Designing an antibody Fv against dethiobiotin synthetase BioD

The site on BioD, the ATP-dependent dethiobiotin synthetase of Enterobacterales, poses a mixed chemical problem. Its loops and helices set alanines and glycines, which offer little side chain to grip, among histidines, glutamates and glutamines, which need polar partners when buried. A binder has to fit closely against the first kind while satisfying the second. Every structure and effect described here is a prediction, and none rests on a binding measurement.

Target sequence: MKNCWFITGTDTDAGKTVATCGLLQAAAQRGWRAAGYKPVASGAEMTAEGLRNRDGLLLQRYSLSGLHYAEINPLTFAEATSPHIVSQAENRPVTAQAMSAGLQHLKTKADWIAVEGAGGWFTPLGEGFLYPEWVIREQLPVILVVGMKLGCINHALLTAEAIQASGQVLAAG

Starting design: VH: QVQLVQSGAEVKKPGSSVKVSCKASGYSISADYMHWVRQAPGQGLEWIGYIDLEHGKLEYNQNFKDKATITADESTNTAYMELSSLRSEDTAFYFCARQELALQYWGQGTTVTVSS VL: DIQLTQSPSSLSASVGDRVTMSCKSSQSLSGEDSDVQYLAWYQQKPGKAPKLLIYWNSVLESGVPSRFSGSGSGTDFTLTISSLQPEDIATYYCHQYLDGHTFGGGTKLEIK

This is the structural model for those sequences.
Amino acid sequence: MKNCWFITGTDTDAGKTVATCGLLQAAAQRGWRAAGYKPVASGAEMTAEGLRNRDGLLLQRYSLSGLHYAEINPLTFAEATSPHIVSQAENRPVTAQAMSAGLQHLKTKADWIAVEGAGGWFTPLGEGFLYPEWVIREQLPVILVVGMKLGCINHALLTAEAIQASGQVLAAG
Amino acid sequence: QVQLVQSGAEVKKPGSSVKVSCKASGYSISADYMHWVRQAPGQGLEWIGYIDLEHGKLEYNQNFKDKATITADESTNTAYMELSSLRSEDTAFYFCARQELALQYWGQGTTVTVSS
Amino acid sequence: DIQLTQSPSSLSASVGDRVTMSCKSSQSLSGEDSDVQYLAWYQQKPGKAPKLLIYWNSVLESGVPSRFSGSGSGTDFTLTISSLQPEDIATYYCHQYLDGHTFGGGTKLEIK
């Protein structure tokens, strides 16, 4: 049985990456070969190592050794805007096929995987392509991370209802 | 942009050695795998080996295990491949190639000619 | 060791044609307990280094025209050009990276 979880938040600042890294550490302590996967990331910065997203670097650090950055974050974009906008601007479409292939590759190396989303549950990835559509296709159970900010209860309830309406398993954040 | 710039053409005698360099820019050579691939004149591609500096790994095609030595220098961002005991069959183009998910970036190639 | 056989060795077609070429592996290229296929396709023009077209069999590399596609699984793989363009004159190589690295012998594509 594959241990593969989708980590989403109520919004961009909900602490998804901290939660994901904590889950990766907990899985590793229990003897799993744990890896993080952030298939799509925007707001990446050019570094000496190449174009890098901060969340992707943290996931790589907290994953099993021997993984390179592109295995963690294959679709990386520089502009700090939604994935569907930046992917069109760079003529580098985000496809479910690319996201799924990267996940399948990690399954050959890890037996426990945390997939970190971008933004909130309904984040657009491309024309007519929302993040939940891919999560449903992959049948991933979902962990919702709730940020403690004004309005967070409303966001958490709306997001939880939308996840449950899609038929996905919701675990409390 | 990632660029891989290789050293110039070499003409060598049988029995000697050659060291080909591959200088990377735009990316650190420690970030991903660096491969070496050869192509004899009019022939297909043949994998030689790779170095993964980040994880301390080296792998060679069995056919090149006693022929090729792959090294790298992080301070100059340069990978190297040395061929020993050269024979006429070693006459080829030699490419460095950087693997992210596959071999996305290639050097321009270095011609090594072995003749007496 | 994993061997790759490409066919045909050469191919001639007209601009606008649908072109297919084959790569057969001596062993399955599927990942363990996974659907991922460890096969890539490269285009090489005379005097140039190879250029990556497709990796994991079906994922198109950034900047590669959508007329290129890869299909197949296990031991049988196909590269397709849906509408041949003049700039597609090249030799095409398949590459396995499941266990070690192997290239096929190539398919040389010419325009009639």

Residues are numbered sequentially along each chain, not by an antibody scheme. In the starting model, the heavy-chain loops cover target A48 to G50 and G66 to E71, while the light-chain loops lie along the target helix from Q97 to T108. Each step is made from, and compared with, the working design, meaning the best one so far.

Step 1. Heavy-chain S30T and L101P are made together. S30 only grazes target E49, while L101, in CDR-H3, rests on target A70 and E71. The predicted effect is strongly negative, and both are dropped. The variant has no reliable modelled pose. Proline may remove leucine's packing and distort the loop, although its share cannot be separated from that of S30T.

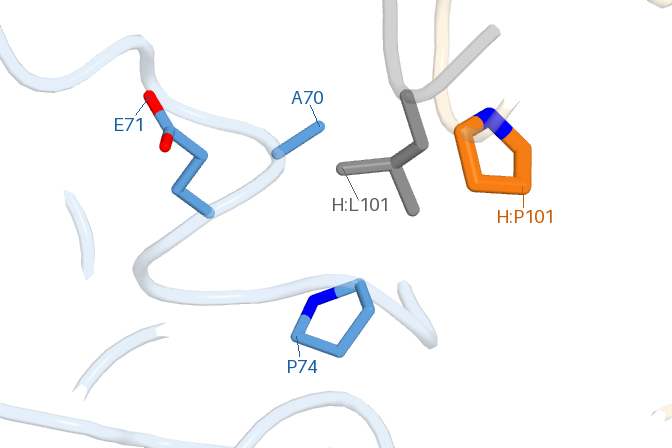
Heavy-chain L101P beside target A70, E71 and P74, with the old side chain in gray, the new one in orange and target residues in blue. Here and below, any dashes link polar atoms that lie close in one sampled model; a bond that most other predictions lack is treated as absent in the text.

Step 2. Light-chain V36S replaces a CDR-L1 valine that lies against target Q104 and H105. This has a strongly negative predicted effect, so valine stays. No convincing complex emerges. Serine is smaller and polar, which suggests that the branched nonpolar side chain helps seat the loop on the target helix.

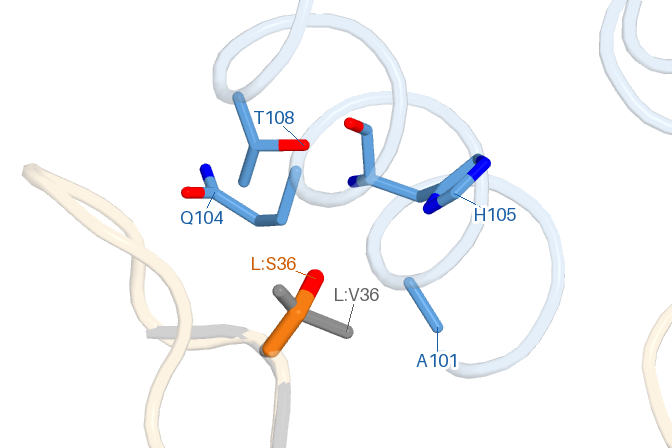
Light-chain V36S with target A101, Q104, H105 and T108.

Step 3. Heavy-chain D32E and Y33D are combined with light-chain Y38I. D32 brushes target H68, Y33 leans on it, and Y38 lies against target H105 while hydrogen bonding to H105 and T108. The prediction is sharply negative, and the set is discarded. The Fv can no longer be placed with confidence. Removing an aromatic partner from each of two target histidines is a plausible cause, but no single replacement can be blamed.

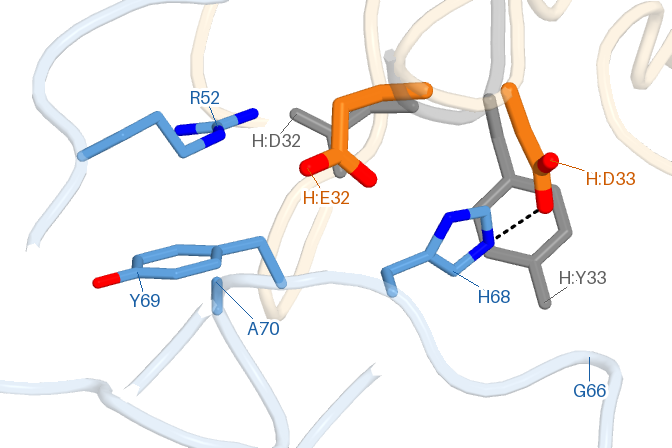
Heavy-chain D32E and Y33D near target R52, G66, H68, Y69 and A70.

Step 4. The replacements are light-chain V36T, Y38T and S58H. All three old residues face the target helix: V36 meets Q104 and H105, Y38 bonds to H105 and T108, and S58 bonds to Q97. Their joint predicted effect is strongly negative, and none is kept. The binding geometry becomes uncertain. Threonine probably cannot place its hydroxyl as far out as tyrosine does, though either of the other changes could also contribute.

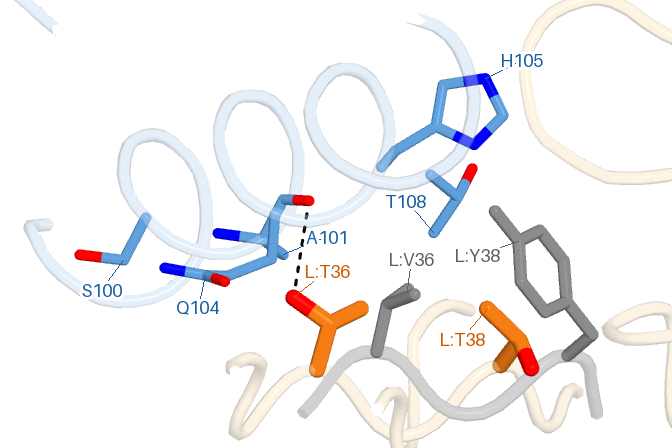
Light-chain V36T and Y38T alongside target A101, Q104, H105 and T108.

Step 5. Heavy-chain A31G is paired with light-chain V36T. A31 touches target E49 and hydrogen bonds through its backbone to target H68, while V36 sits on target Q104 and H105. A large negative effect is predicted, leaving the working design unchanged. There is no dependable pose to inspect. Threonine is shaped like valine, so this result and step 2 would both fit a dislike of hydroxyls at position 36, but glycine could also loosen CDR-H1.

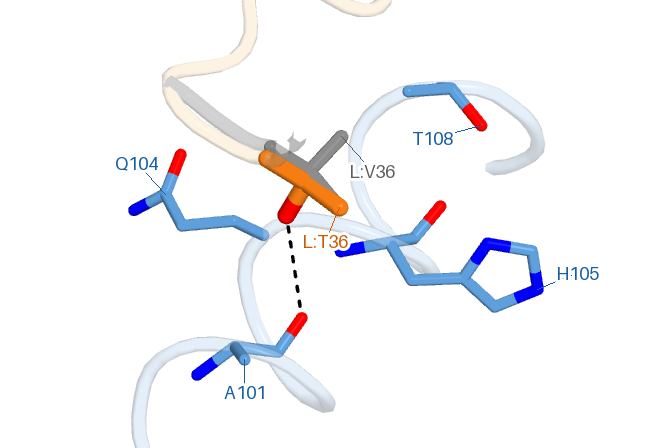
Light-chain V36T facing target A101, Q104, H105 and T108.

Step 6. Heavy-chain G26L adds a side chain where glycine lightly touches target A48 and G50. The predicted effect is about neutral, and glycine is retained. The leucine only skims target T47 and A48, and heavy-chain Y27 picks up a contact with target M46. Position 26 seems too peripheral for the added bulk to matter much.

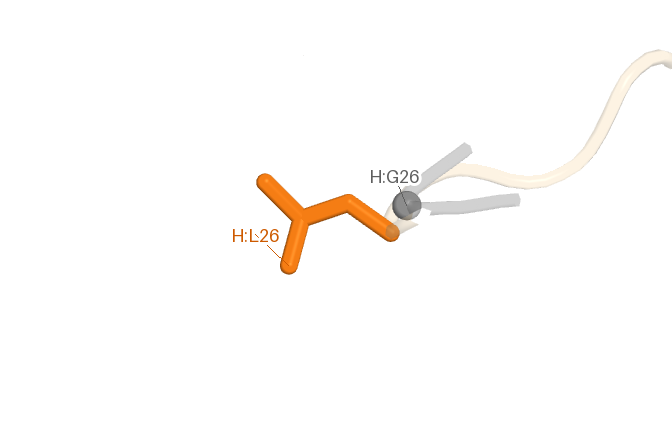
Heavy-chain G26L, with no target residue near enough to be drawn.

Step 7. Light-chain V59L lengthens a CDR-L2 side chain that sits against target A98. The predicted effect is strongly negative, and the replacement is set aside. The model yields no trustworthy arrangement of the partners. Since both residues are nonpolar, shape is the likely issue: leucine reaches farther and may not fit so close to the helix.

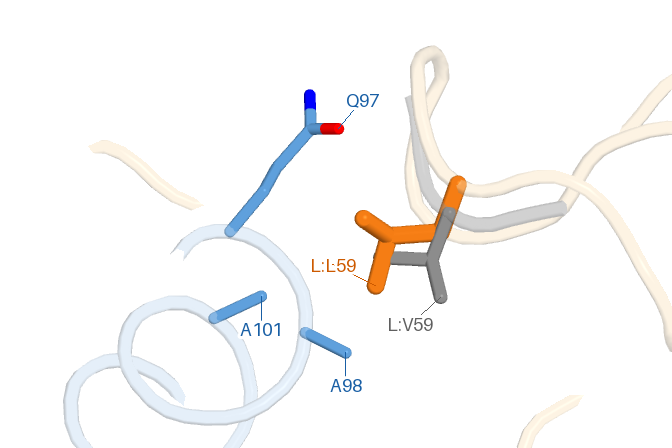
Light-chain V59L next to target Q97, A98 and A101.

Step 8. Light-chain W56F changes the CDR-L2 aromatic that covers target A101, G102 and H105. The predicted effect is positive, and F56 enters the working design. Phenylalanine keeps A101 and H105 but gives up G102. Also lost are the light-chain S58 hydrogen bond to target Q97 and the packing of heavy-chain Y27 and L101 against target E49 and A70, respectively. These losses do not explain the gain, although a smaller ring may settle more easily on the helix.

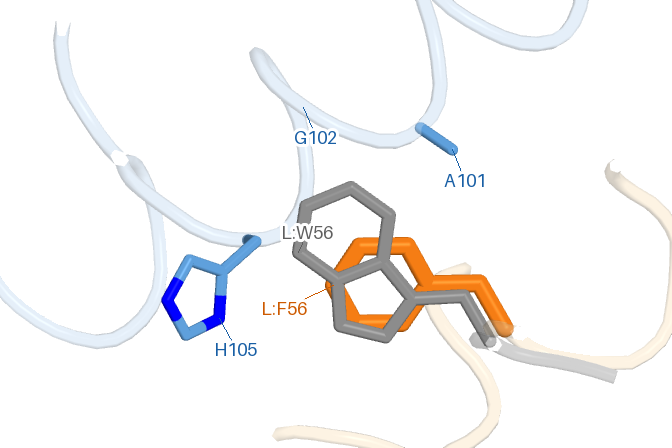
Light-chain W56F with target A101, G102 and H105.

Step 9. Light-chain E32R and Y38H come together. E32 has a glancing contact with target T108, while Y38 bonds to target H105 and T108 and lies against H105. The pair is strongly negative in the prediction and is not carried forward. H38 keeps the hydrogen bond to H105 but loses both the packing and the bond to T108, and R32 merely brushes target K107 and T108. At target H68, heavy-chain E54 gains packing and heavy-chain H55 loses a hydrogen bond. Histidine's shorter reach may be responsible, as may a positive charge placed near K107.

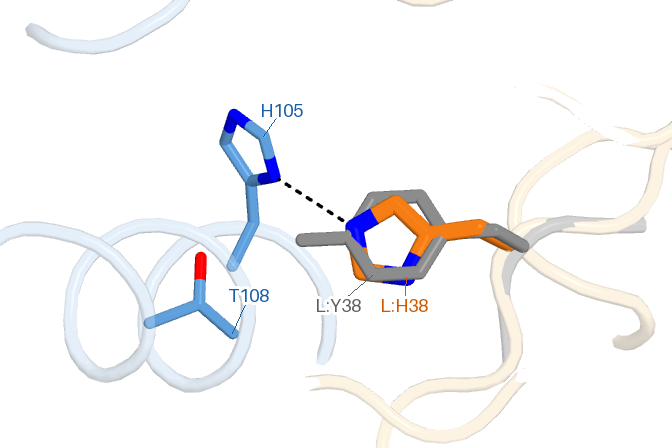
Light-chain Y38H beside target H105 and T108.

Step 10. Light-chain G31V alters a CDR-L1 glycine that just reaches target T108. The prediction is essentially unchanged, so the working design keeps glycine. Valine makes fuller contact with T108, but light-chain S34 loses a hydrogen bond to target Q104, and the two changes may cancel.

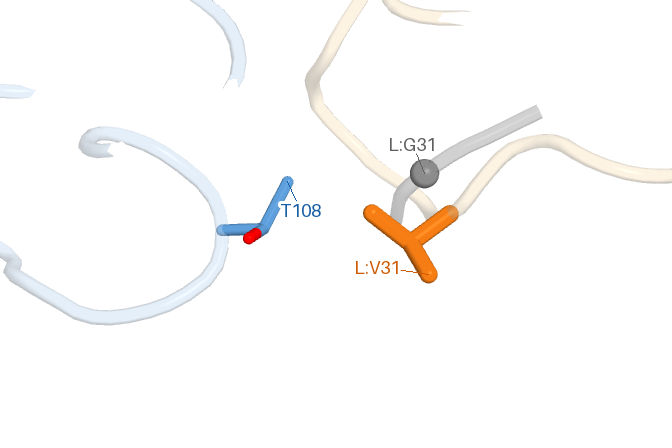
Light-chain G31V next to target T108.

Step 11. Heavy-chain Y27T and S28M change neighbors in CDR-H1. In the working design, Y27 only skirts target A48, E49 and G50, while S28 touches E49 and shares a backbone-to-backbone hydrogen bond with A48. Together they have a positive predicted effect, and both are adopted. T27 hydrogen bonds to the backbone of E49, and M28 preserves the backbone pairing while lying across A48 and E49. Heavy-chain L101 also regains target A70. A short hydroxyl and a flexible nonpolar side chain appear to suit this loop's accessible backbone, though the credit cannot be divided.

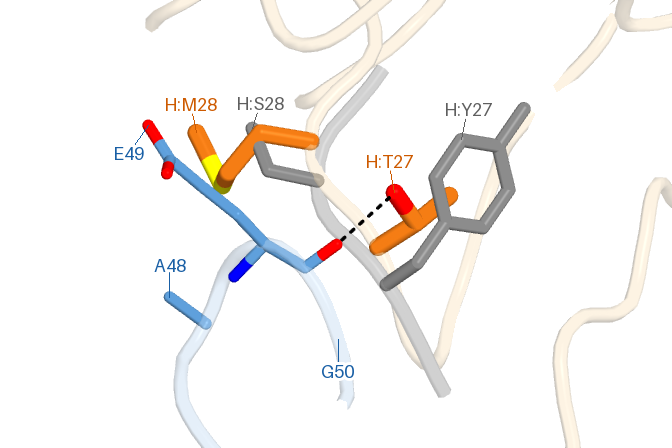
Heavy-chain Y27T and S28M along target A48, E49 and G50.

Step 12. Heavy-chain D32E and L101V are joined by light-chain G31D. D32 now rests against target H68, L101 covers target A70 and E71, and G31 grazes target T108. The predicted effect is heavily negative, and all three are dropped. No pose is reliable enough to show new contacts. Glutamate may crowd H68, valine may fall short of leucine's partners, or aspartate may bring unwelcome charge to the helix.

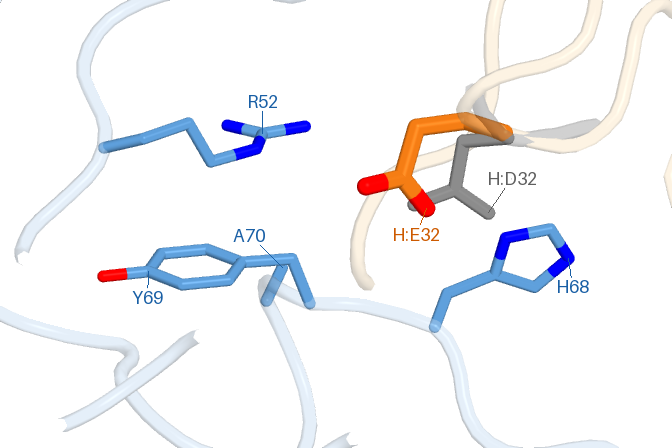
Heavy-chain D32E near target R52, H68, Y69 and A70.

Step 13. Heavy-chain D32L and Y33G accompany light-chain Y38H. D32 and Y33 both press on target H68, and Y38 bridges target H105 and T108. A strongly negative effect is predicted, so the working design stands. The complex cannot be modelled with confidence. As in step 3, both tyrosines are replaced, which plausibly weakens the hold on both target histidines, and the loss of aspartate may add to this.

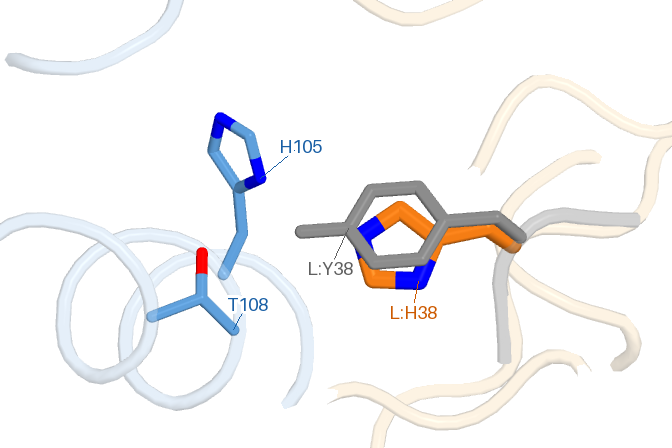
Light-chain Y38H with target H105 and T108, the variant laid onto the earlier design's pose.

Step 14. Heavy-chain H55Y is made with light-chain G31P and Q37H. H55, in CDR-H2, contacts target G66 and H68 and hydrogen bonds to H68. G31 lightly touches target T108, and Q37 has no consistent target contact. The predicted effect is positive, and all three join the working design. Y55 spreads over target G66, L67 and H68 and bonds to the backbone of L67, while heavy-chain E54 gains packing against H68. P31 still only grazes T108, and H37 finds no steady partner. Light-chain S34 and D35 lose their hydrogen bonds to target Q104, which D35 now leans on instead. Tyrosine's longer reach is the most visible explanation, but the light-chain replacements could also help by reshaping CDR-L1.

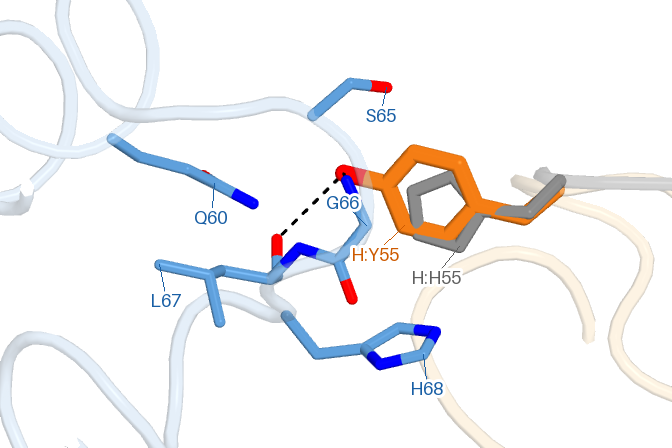
Heavy-chain H55Y among target Q60, S65, G66, L67 and H68.

The best design overall is the one from step 14. It carries heavy-chain Y27T, S28M and H55Y with light-chain G31P, Q37H and W56F. Relative to the start, the predicted effect is strongly positive, and the interface is modelled with confidence.

Final design: VH: QVQLVQSGAEVKKPGSSVKVSCKASGTMISADYMHWVRQAPGQGLEWIGYIDLEYGKLEYNQNFKDKATITADESTNTAYMELSSLRSEDTAFYFCARQELALQYWGQGTTVTVSS VL: DIQLTQSPSSLSASVGDRVTMSCKSSQSLSPEDSDVHYLAWYQQKPGKAPKLLIYFNSVLESGVPSRFSGSGSGTDFTLTISSLQPEDIATYYCHQYLDGHTFGGGTKLEIK

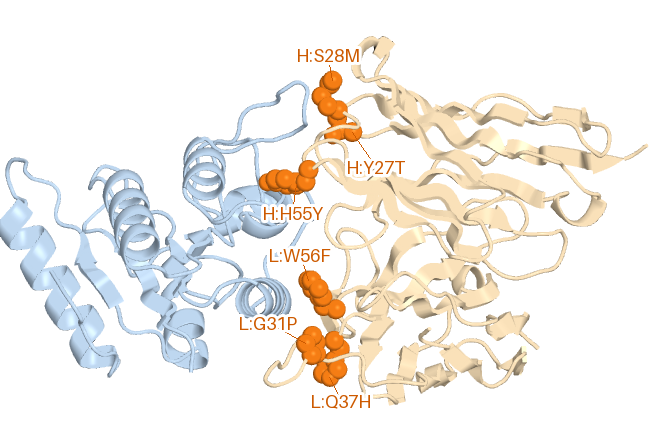
The whole final complex, with the target in pale blue, the binder in pale orange and side chains that differ from the start as orange spheres.

On the heavy-chain side, the predictions favor side chains that lie along the target's loops and bond to their backbone. For target A48 and E49, that means a small hydroxyl at position 27 paired with a flexible nonpolar residue at 28. For target G66 to H68, it means tyrosine at 55, with heavy-chain D32, Y33, D52 and E54 surrounding the histidine. Leucine at heavy-chain 101 covers target A70 and E71.

Along the target helix, the predictions favor closely sized light-chain residues: valine at 36 and 59, phenylalanine over tryptophan at 56, and a tyrosine at 38 that reaches both target H105 and T108. The clearest things to avoid are serine at light-chain 36 and leucine at light-chain 59, each strongly negative alone. Replacing light-chain Y38 or heavy-chain D32, Y33 or L101 also looks risky, although that evidence comes only from combined replacements. Heavy-chain 26 and light-chain 31, at the rim, tolerate added nonpolar bulk, but that alone brings no predicted gain.